Side-chain replacements in an antibody Fv against a HicA family toxin

The target was a type II toxin-antitoxin system HicA family toxin from Alphaproteobacteria.

Target sequence: MPSLKCSFGEFINIIRDHGFILLRHDSTSHQRWKRMDGGTVYYIDIACHTDSKNISTGTLRSMIRQSGLPKKLFRK

Starting Fv, numbered sequentially along each chain: VH: QITLKESGPTLVKPTQTLTLTCTVSGFSLTDYEVHWIRQPPGKALEWLGVIFANGQEVYNAAFMSRLTITKDNSKNQVVLTMNNMDPVDTATYYCARLDDDIAGFDYWGQGTLVTVSS VL: DIQMTQSPSSLSASVGDRVTITCKASQDILPELAWYQQKPGKAPKLLIYDATKRATGVPDRFSGSGYGTDFTFTISSLQPEDIATYFCQQDLDLPTTFGQGTKLEIK

All structures and binding effects here were model predictions, and experiments might show otherwise.

1. The predicted effect of heavy Asp100Lys with light Asp50Trp on binding was negative. In the starting design, heavy Asp100 in CDR-H3 formed a salt bridge with target Arg65, and light Asp50 in CDR-L2 formed one with target Arg61. The mutant could not be placed reliably, perhaps because both negative charges were gone and lysine would repel the arginines. The starting Fv remained the working design.

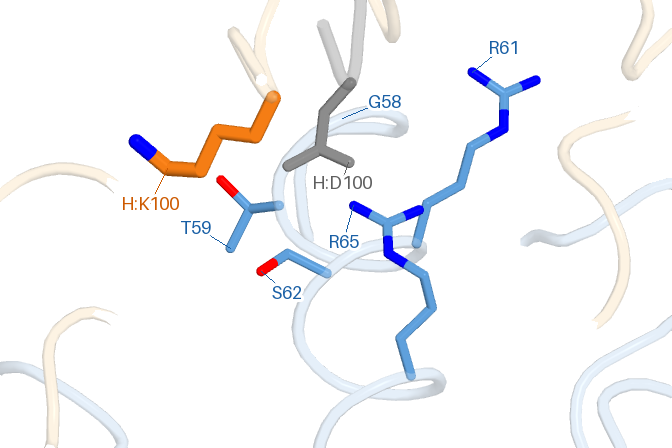
Heavy Asp100Lys is shown with the old side chain in gray, the new one in orange, and target residues, including Arg61 and Arg65, in blue. Throughout, dashed lines are the polar contacts of just the one model drawn; a bond that most other predictions lack is treated as absent in the text.

2. For the mutant carrying heavy Glu33Leu and heavy Gln56Met, predicted association was disfavored relative to the working design. Glu33 in CDR-H1 had paired with target Arg65, while Gln56 in CDR-H2 had rested against target Tyr43 and hydrogen-bonded to its backbone. No dependable structure emerged, but nonpolar side chains would be poor substitutes in either polar interaction.

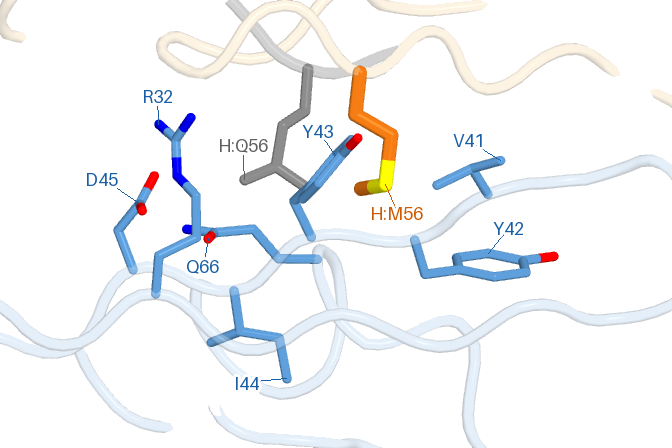
Heavy Gln56Met is shown near target Tyr43, Asp45 and Gln66.

3. As far as predicted binding went, heavy Phe52Tyr with heavy Asp100Leu was strongly detrimental. Phe52 in CDR-H2 had lain against target Arg65 and Gln66. Leucine could not reproduce the salt bridge from Asp100 to that arginine, and the tyrosine hydroxyl may have crowded the site. The mutant's position was uncertain, and the two effects could not be separated.

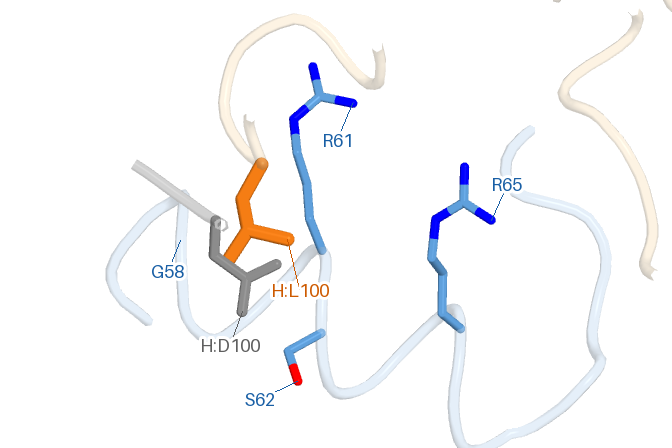
Heavy Asp100Leu is shown with target Gly58, Arg61, Ser62 and Arg65.

4. Where heavy Glu33Ser and heavy Ala103Ser were made, predicted affinity fell sharply. The first replacement removed a charged partner of target Arg65, and the second added a hydroxyl where Ala103 in CDR-H3 had touched target Arg61. The missing charge was a plausible cause, although no reliable complex was available to support it.

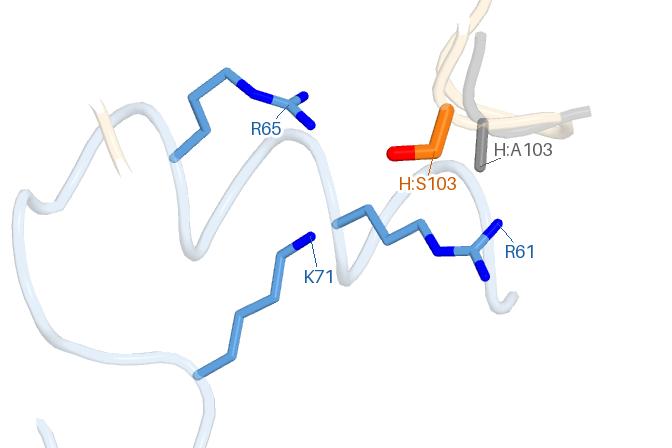
Heavy Ala103Ser is shown with target Arg61, Arg65 and Lys71.

5. The model estimated that heavy Gln56Asn greatly boosted binding. Asparagine kept both the packing against target Tyr43 and the bond to its backbone, and added hydrogen bonds to target Asp45 and Gln66. Shortening the side chain by one methylene apparently placed the amide better among these polar groups. Elsewhere, the backbone of light Asp28 gained a bond to target Lys72. This mutant became the working design.

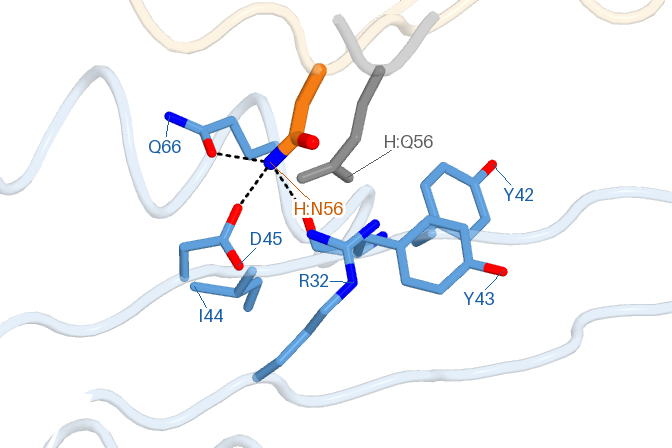
Heavy Gln56Asn is shown near target Tyr43, Asp45 and Gln66.

6. The computed effect of heavy Glu33Ser with heavy Val58Ala on binding was strongly negative. Glu33 had paired with target Arg65, and Val58 in CDR-H2 had packed against target Tyr42 and Gln66. Neither smaller residue kept a stable contact, probably for lack of reach. Heavy Asn56 also lost its bond to target Asp45.

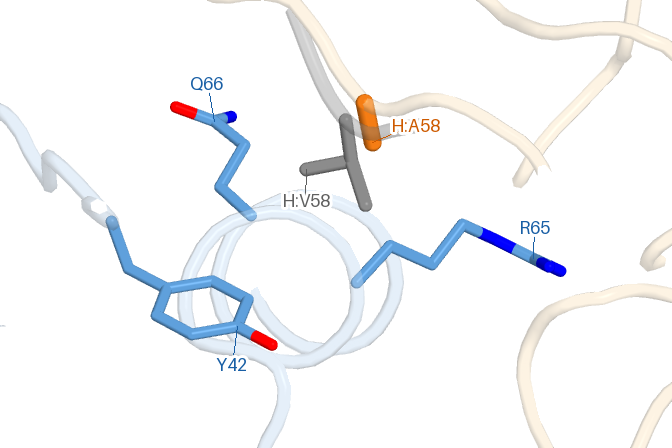
Heavy Val58Ala is shown with target Tyr42, Arg65 and Gln66.

7. For the mutant carrying light Asp93Ile, modelled association was about on par with the working design. This CDR-L3 position gave up a hydrogen bond to the backbone of target Lys71 but now touched target Leu69 as well as Pro70. Neighboring light Leu92 gained a backbone-to-backbone bond with the same lysine, so gains may have offset losses. The replacement was not retained.

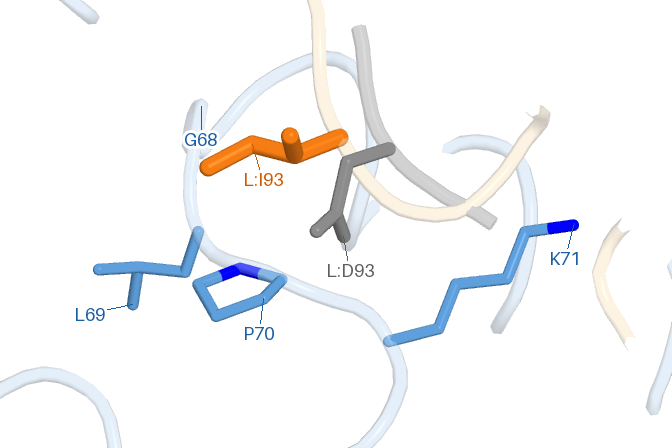
Light Asp93Ile is shown beside target Leu69, Pro70 and Lys71.

8. For predicted binding, heavy Phe52Tyr with light Leu30Ser was highly detrimental. Leu30 in CDR-L1 had leaned on target Lys72 and Arg75, whose long side chains offer nonpolar surface that serine would cover poorly. Tyrosine may also have disturbed the ring's fit against target Arg65 and Gln66, but it was never tried alone, and this mutant had no well-defined placement.

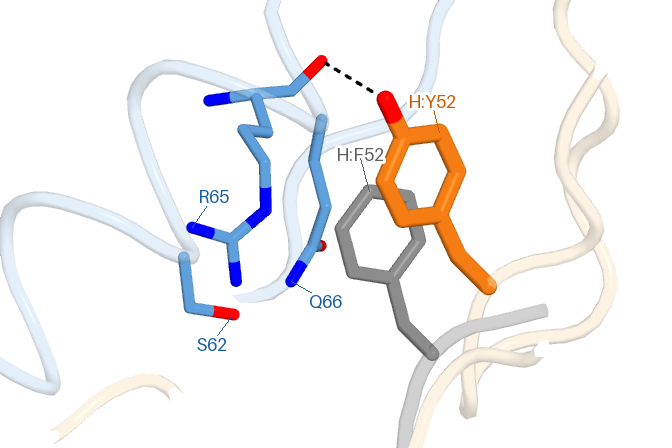
Heavy Phe52Tyr is shown with target Ser62, Arg65 and Gln66.

9. Where heavy Asn54Ser was made, predicted affinity was essentially preserved. Both residues hydrogen-bonded to target Gln66, suggesting that either a hydroxyl or an amide could serve at this CDR-H2 position. The working design kept asparagine.

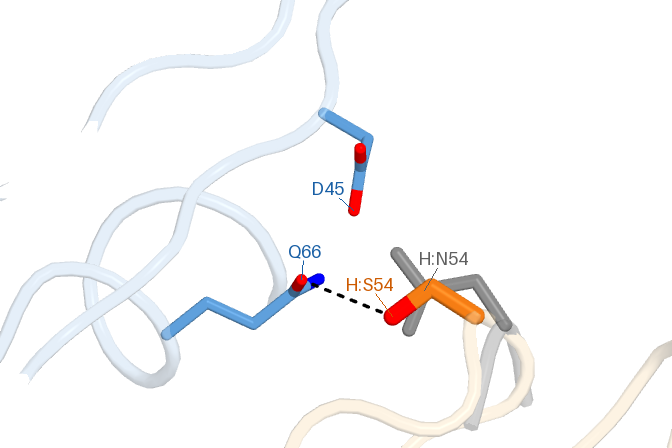
Heavy Asn54Ser is shown with target Asp45 and Gln66.

10. The model estimated that heavy Leu98Glu with heavy Ile102Trp greatly diminished binding. In CDR-H3, Leu98 had packed against target Arg65, whereas Ile102 had only grazed target Arg61. Burying a charge or accommodating a bulky indole could have been costly, but the mutant's structure was too uncertain to tell.

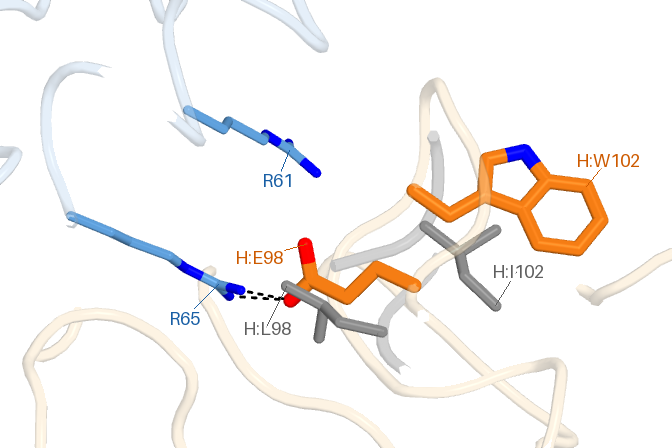
Heavy Ile102Trp and Leu98Glu are shown with target Arg61 and Arg65.

11. The predicted effect of light Leu92Trp on binding was roughly neutral. Leucine had touched target Lys72, while tryptophan lay against target Lys71 and Arg75 and bonded to Lys71 through its backbone. Light Asp28 gained a salt bridge to target Arg75, light Glu32 switched from that arginine to target Arg61, and heavy Asn56 lost its bond to target Asp45. The larger ring seemed to redistribute contacts without net benefit, and leucine was kept.

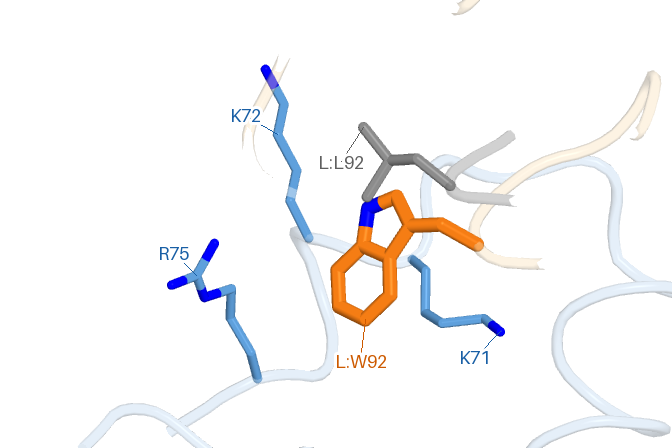
Light Leu92Trp is shown with target Lys71, Lys72 and Arg75.

12. For the mutant carrying light Leu94Asp, computed association was weaker than for the working design. Leu94 in CDR-L3 had packed against target Arg65, but aspartate only brushed that residue and target Gly68. Light Asp93 also lost its bond to the backbone of target Lys71. A negative charge near an arginine was apparently no substitute for close packing.

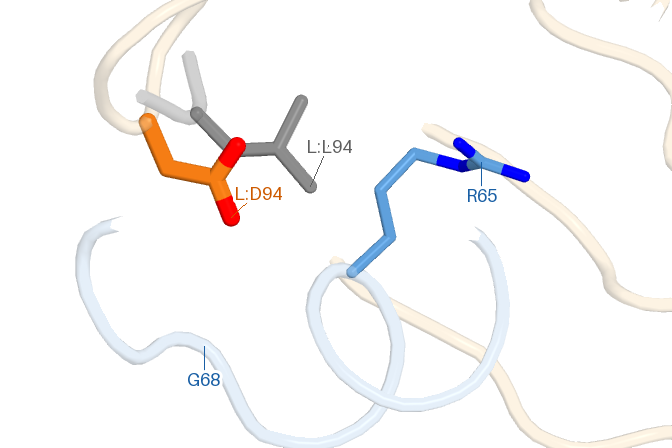
Light Leu94Asp is shown with target Arg65 and Gly68.

13. As far as modelled binding went, heavy Asn56Val was detrimental. Valine touched target Tyr43 and Gln66 but could not make the hydrogen bonds to the Tyr43 backbone, Asp45 or Gln66. This single replacement suggested that the position needed polarity as well as compactness.

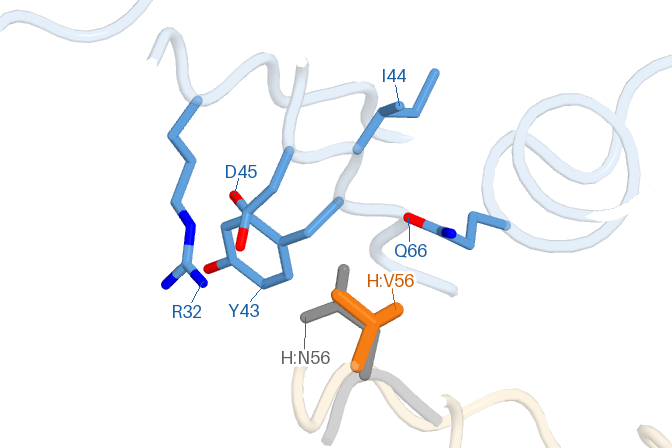
Heavy Asn56Val is shown near target Tyr43, Asp45 and Gln66.

14. Where light Asp93Thr was made, predicted affinity dropped. Like isoleucine, threonine stayed against target Pro70 and lost the bond to the target Lys71 backbone, while light Leu92 gained one. Unlike isoleucine, it did not pack against target Leu69, and heavy Asn56 lost its bond to the target Tyr43 backbone. These differences may explain why only isoleucine was tolerated.

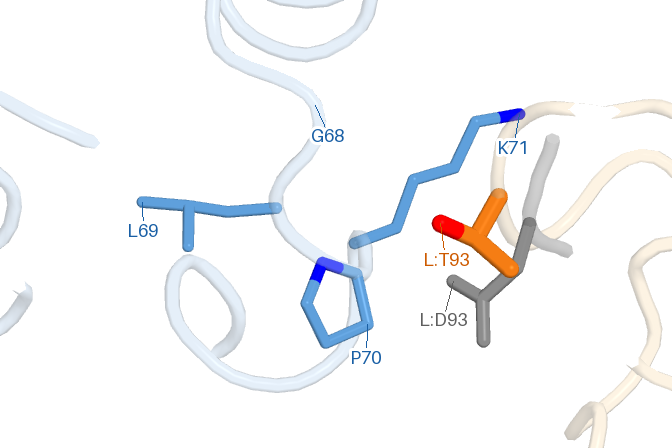
Light Asp93Thr is shown beside target Leu69, Pro70 and Lys71.

15. The model estimated that heavy Asn56Ala with heavy Leu98Glu severely weakened binding. Alanine still touched target Tyr43 but made none of asparagine's hydrogen bonds. Glu98 exchanged packing against target Arg65 for a salt bridge, while the backbone of heavy Asp100 lost its bond to target Arg61. The new ion pair evidently did not make up for the combined losses.

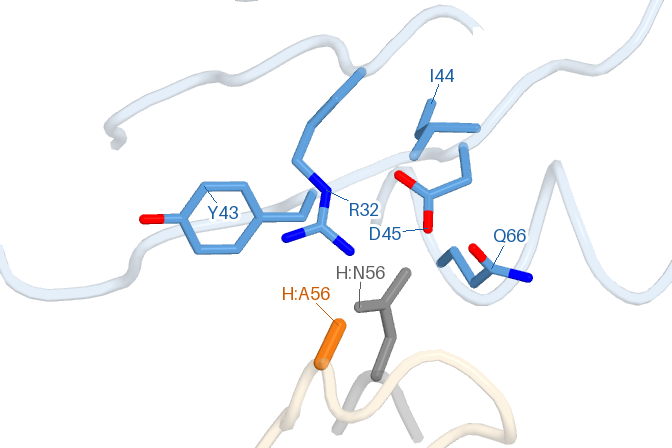
Heavy Asn56Ala is shown near target Tyr43, Asp45 and Gln66.

16. The predicted effect of light Glu32Asp with light Pro95Ser on binding was positive. In CDR-L1, the shorter acid kept the salt bridges to target Lys71 and Arg75 and added packing against Lys71. Position 95 made no lasting target contact in either form, though removing proline may have relaxed CDR-L3. Light Pro31 and heavy Val58 gained packing against target Arg75 and Thr40, respectively. Heavy Asn56 traded its bonds to target Tyr43 and Asp45 for one to the target Val41 backbone. Neither replacement could be credited alone, and both entered the working design.

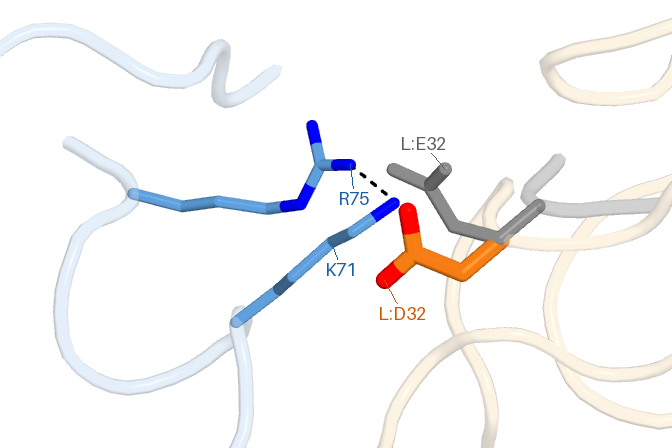
Light Glu32Asp is shown with target Lys71 and Arg75.

17. For the mutant carrying light Asp91Trp, predicted association was disfavored relative to the new working design. This CDR-L3 residue kept its backbone hydrogen bond to target Lys71 but lost the salt bridge. Light Leu92 also lost its contacts with target Pro70 and Lys71, so both the missing charge and the added bulk may have mattered.

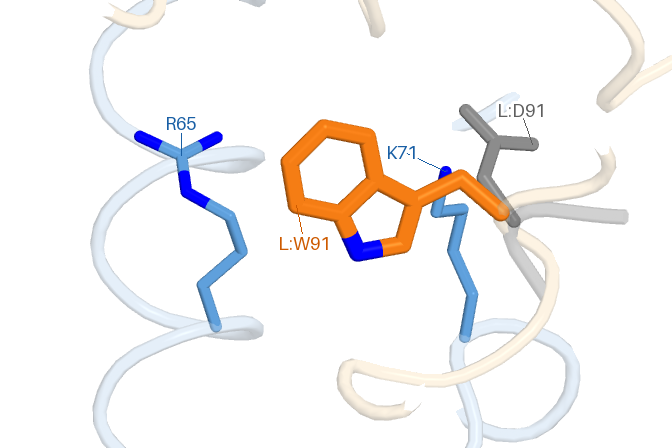
Light Asp91Trp is shown with target Arg65 and Lys71.

18. For computed binding, light Asp50Ser with light Leu92Asn was detrimental. Serine offered no stable contact in place of the salt bridge to target Arg61. Asparagine retained the backbone bond with target Lys71 but not leucine's packing against target Pro70 and Lys72. Target Lys71 also lost its salt bridge to light Asp32. Either replacement could have contributed, and neither was kept.

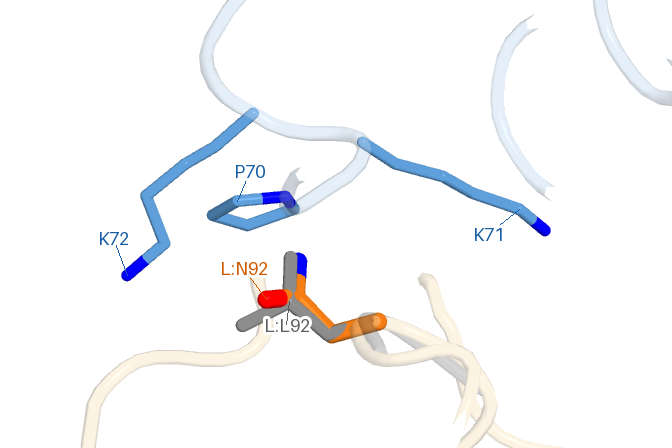
Light Leu92Asn is shown with target Pro70, Lys71 and Lys72.

The best design of the series was mutant 16, which carried heavy Gln56Asn, light Glu32Asp and light Pro95Ser and was predicted to bind far better than the starting Fv.

Final sequence: VH: QITLKESGPTLVKPTQTLTLTCTVSGFSLTDYEVHWIRQPPGKALEWLGVIFANGNEVYNAAFMSRLTITKDNSKNQVVLTMNNMDPVDTATYYCARLDDDIAGFDYWGQGTLVTVSS VL: DIQMTQSPSSLSASVGDRVTITCKASQDILPDLAWYQQKPGKAPKLLIYDATKRATGVPDRFSGSGYGTDFTFTISSLQPEDIATYFCQQDLDLSTTFGQGTKLEIK

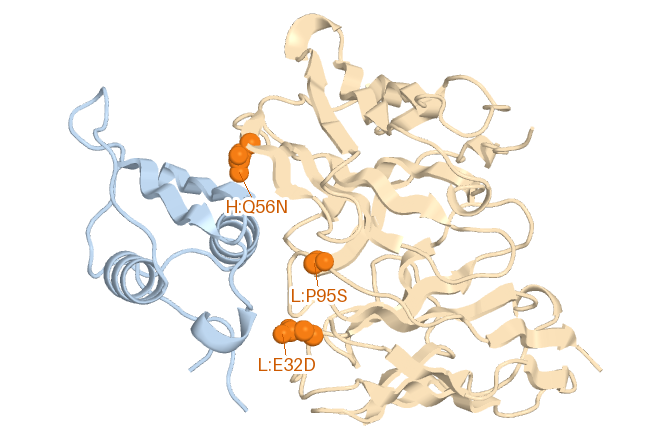
The whole final complex is shown with the target in pale blue, the binder in pale orange, and side chains that differ from the start as orange spheres.

Overall, the predictions favored a binder that met the target's arginines and lysines with both negative charge and nonpolar packing. Acids at heavy 33 and 100 paired with target Arg65, at light 50 with target Arg61, and at light 32 and 91 with target Lys71, with light Asp32 also reaching target Arg75. Heavy Phe52, heavy Leu98 and light Leu94 supplied hydrophobic packing around target Arg65. Along the target strand containing Tyr43, the preferred residue at heavy 56 was the short, hydrogen-bonding asparagine, with heavy Val58 packing nearby. Serine at heavy 54, tryptophan at light 92 and isoleucine at light 93 were tolerated without gain.

The predictions disfavored removing the salt-bridging acids, turning packing leucines into acids, shrinking hydrophobic contacts, and placing a nonpolar residue at heavy 56 or threonine at light 93. These preferences were clearest at heavy 56 and light 91, 93 and 94, where single replacements isolated the effect; elsewhere they rested on paired replacements.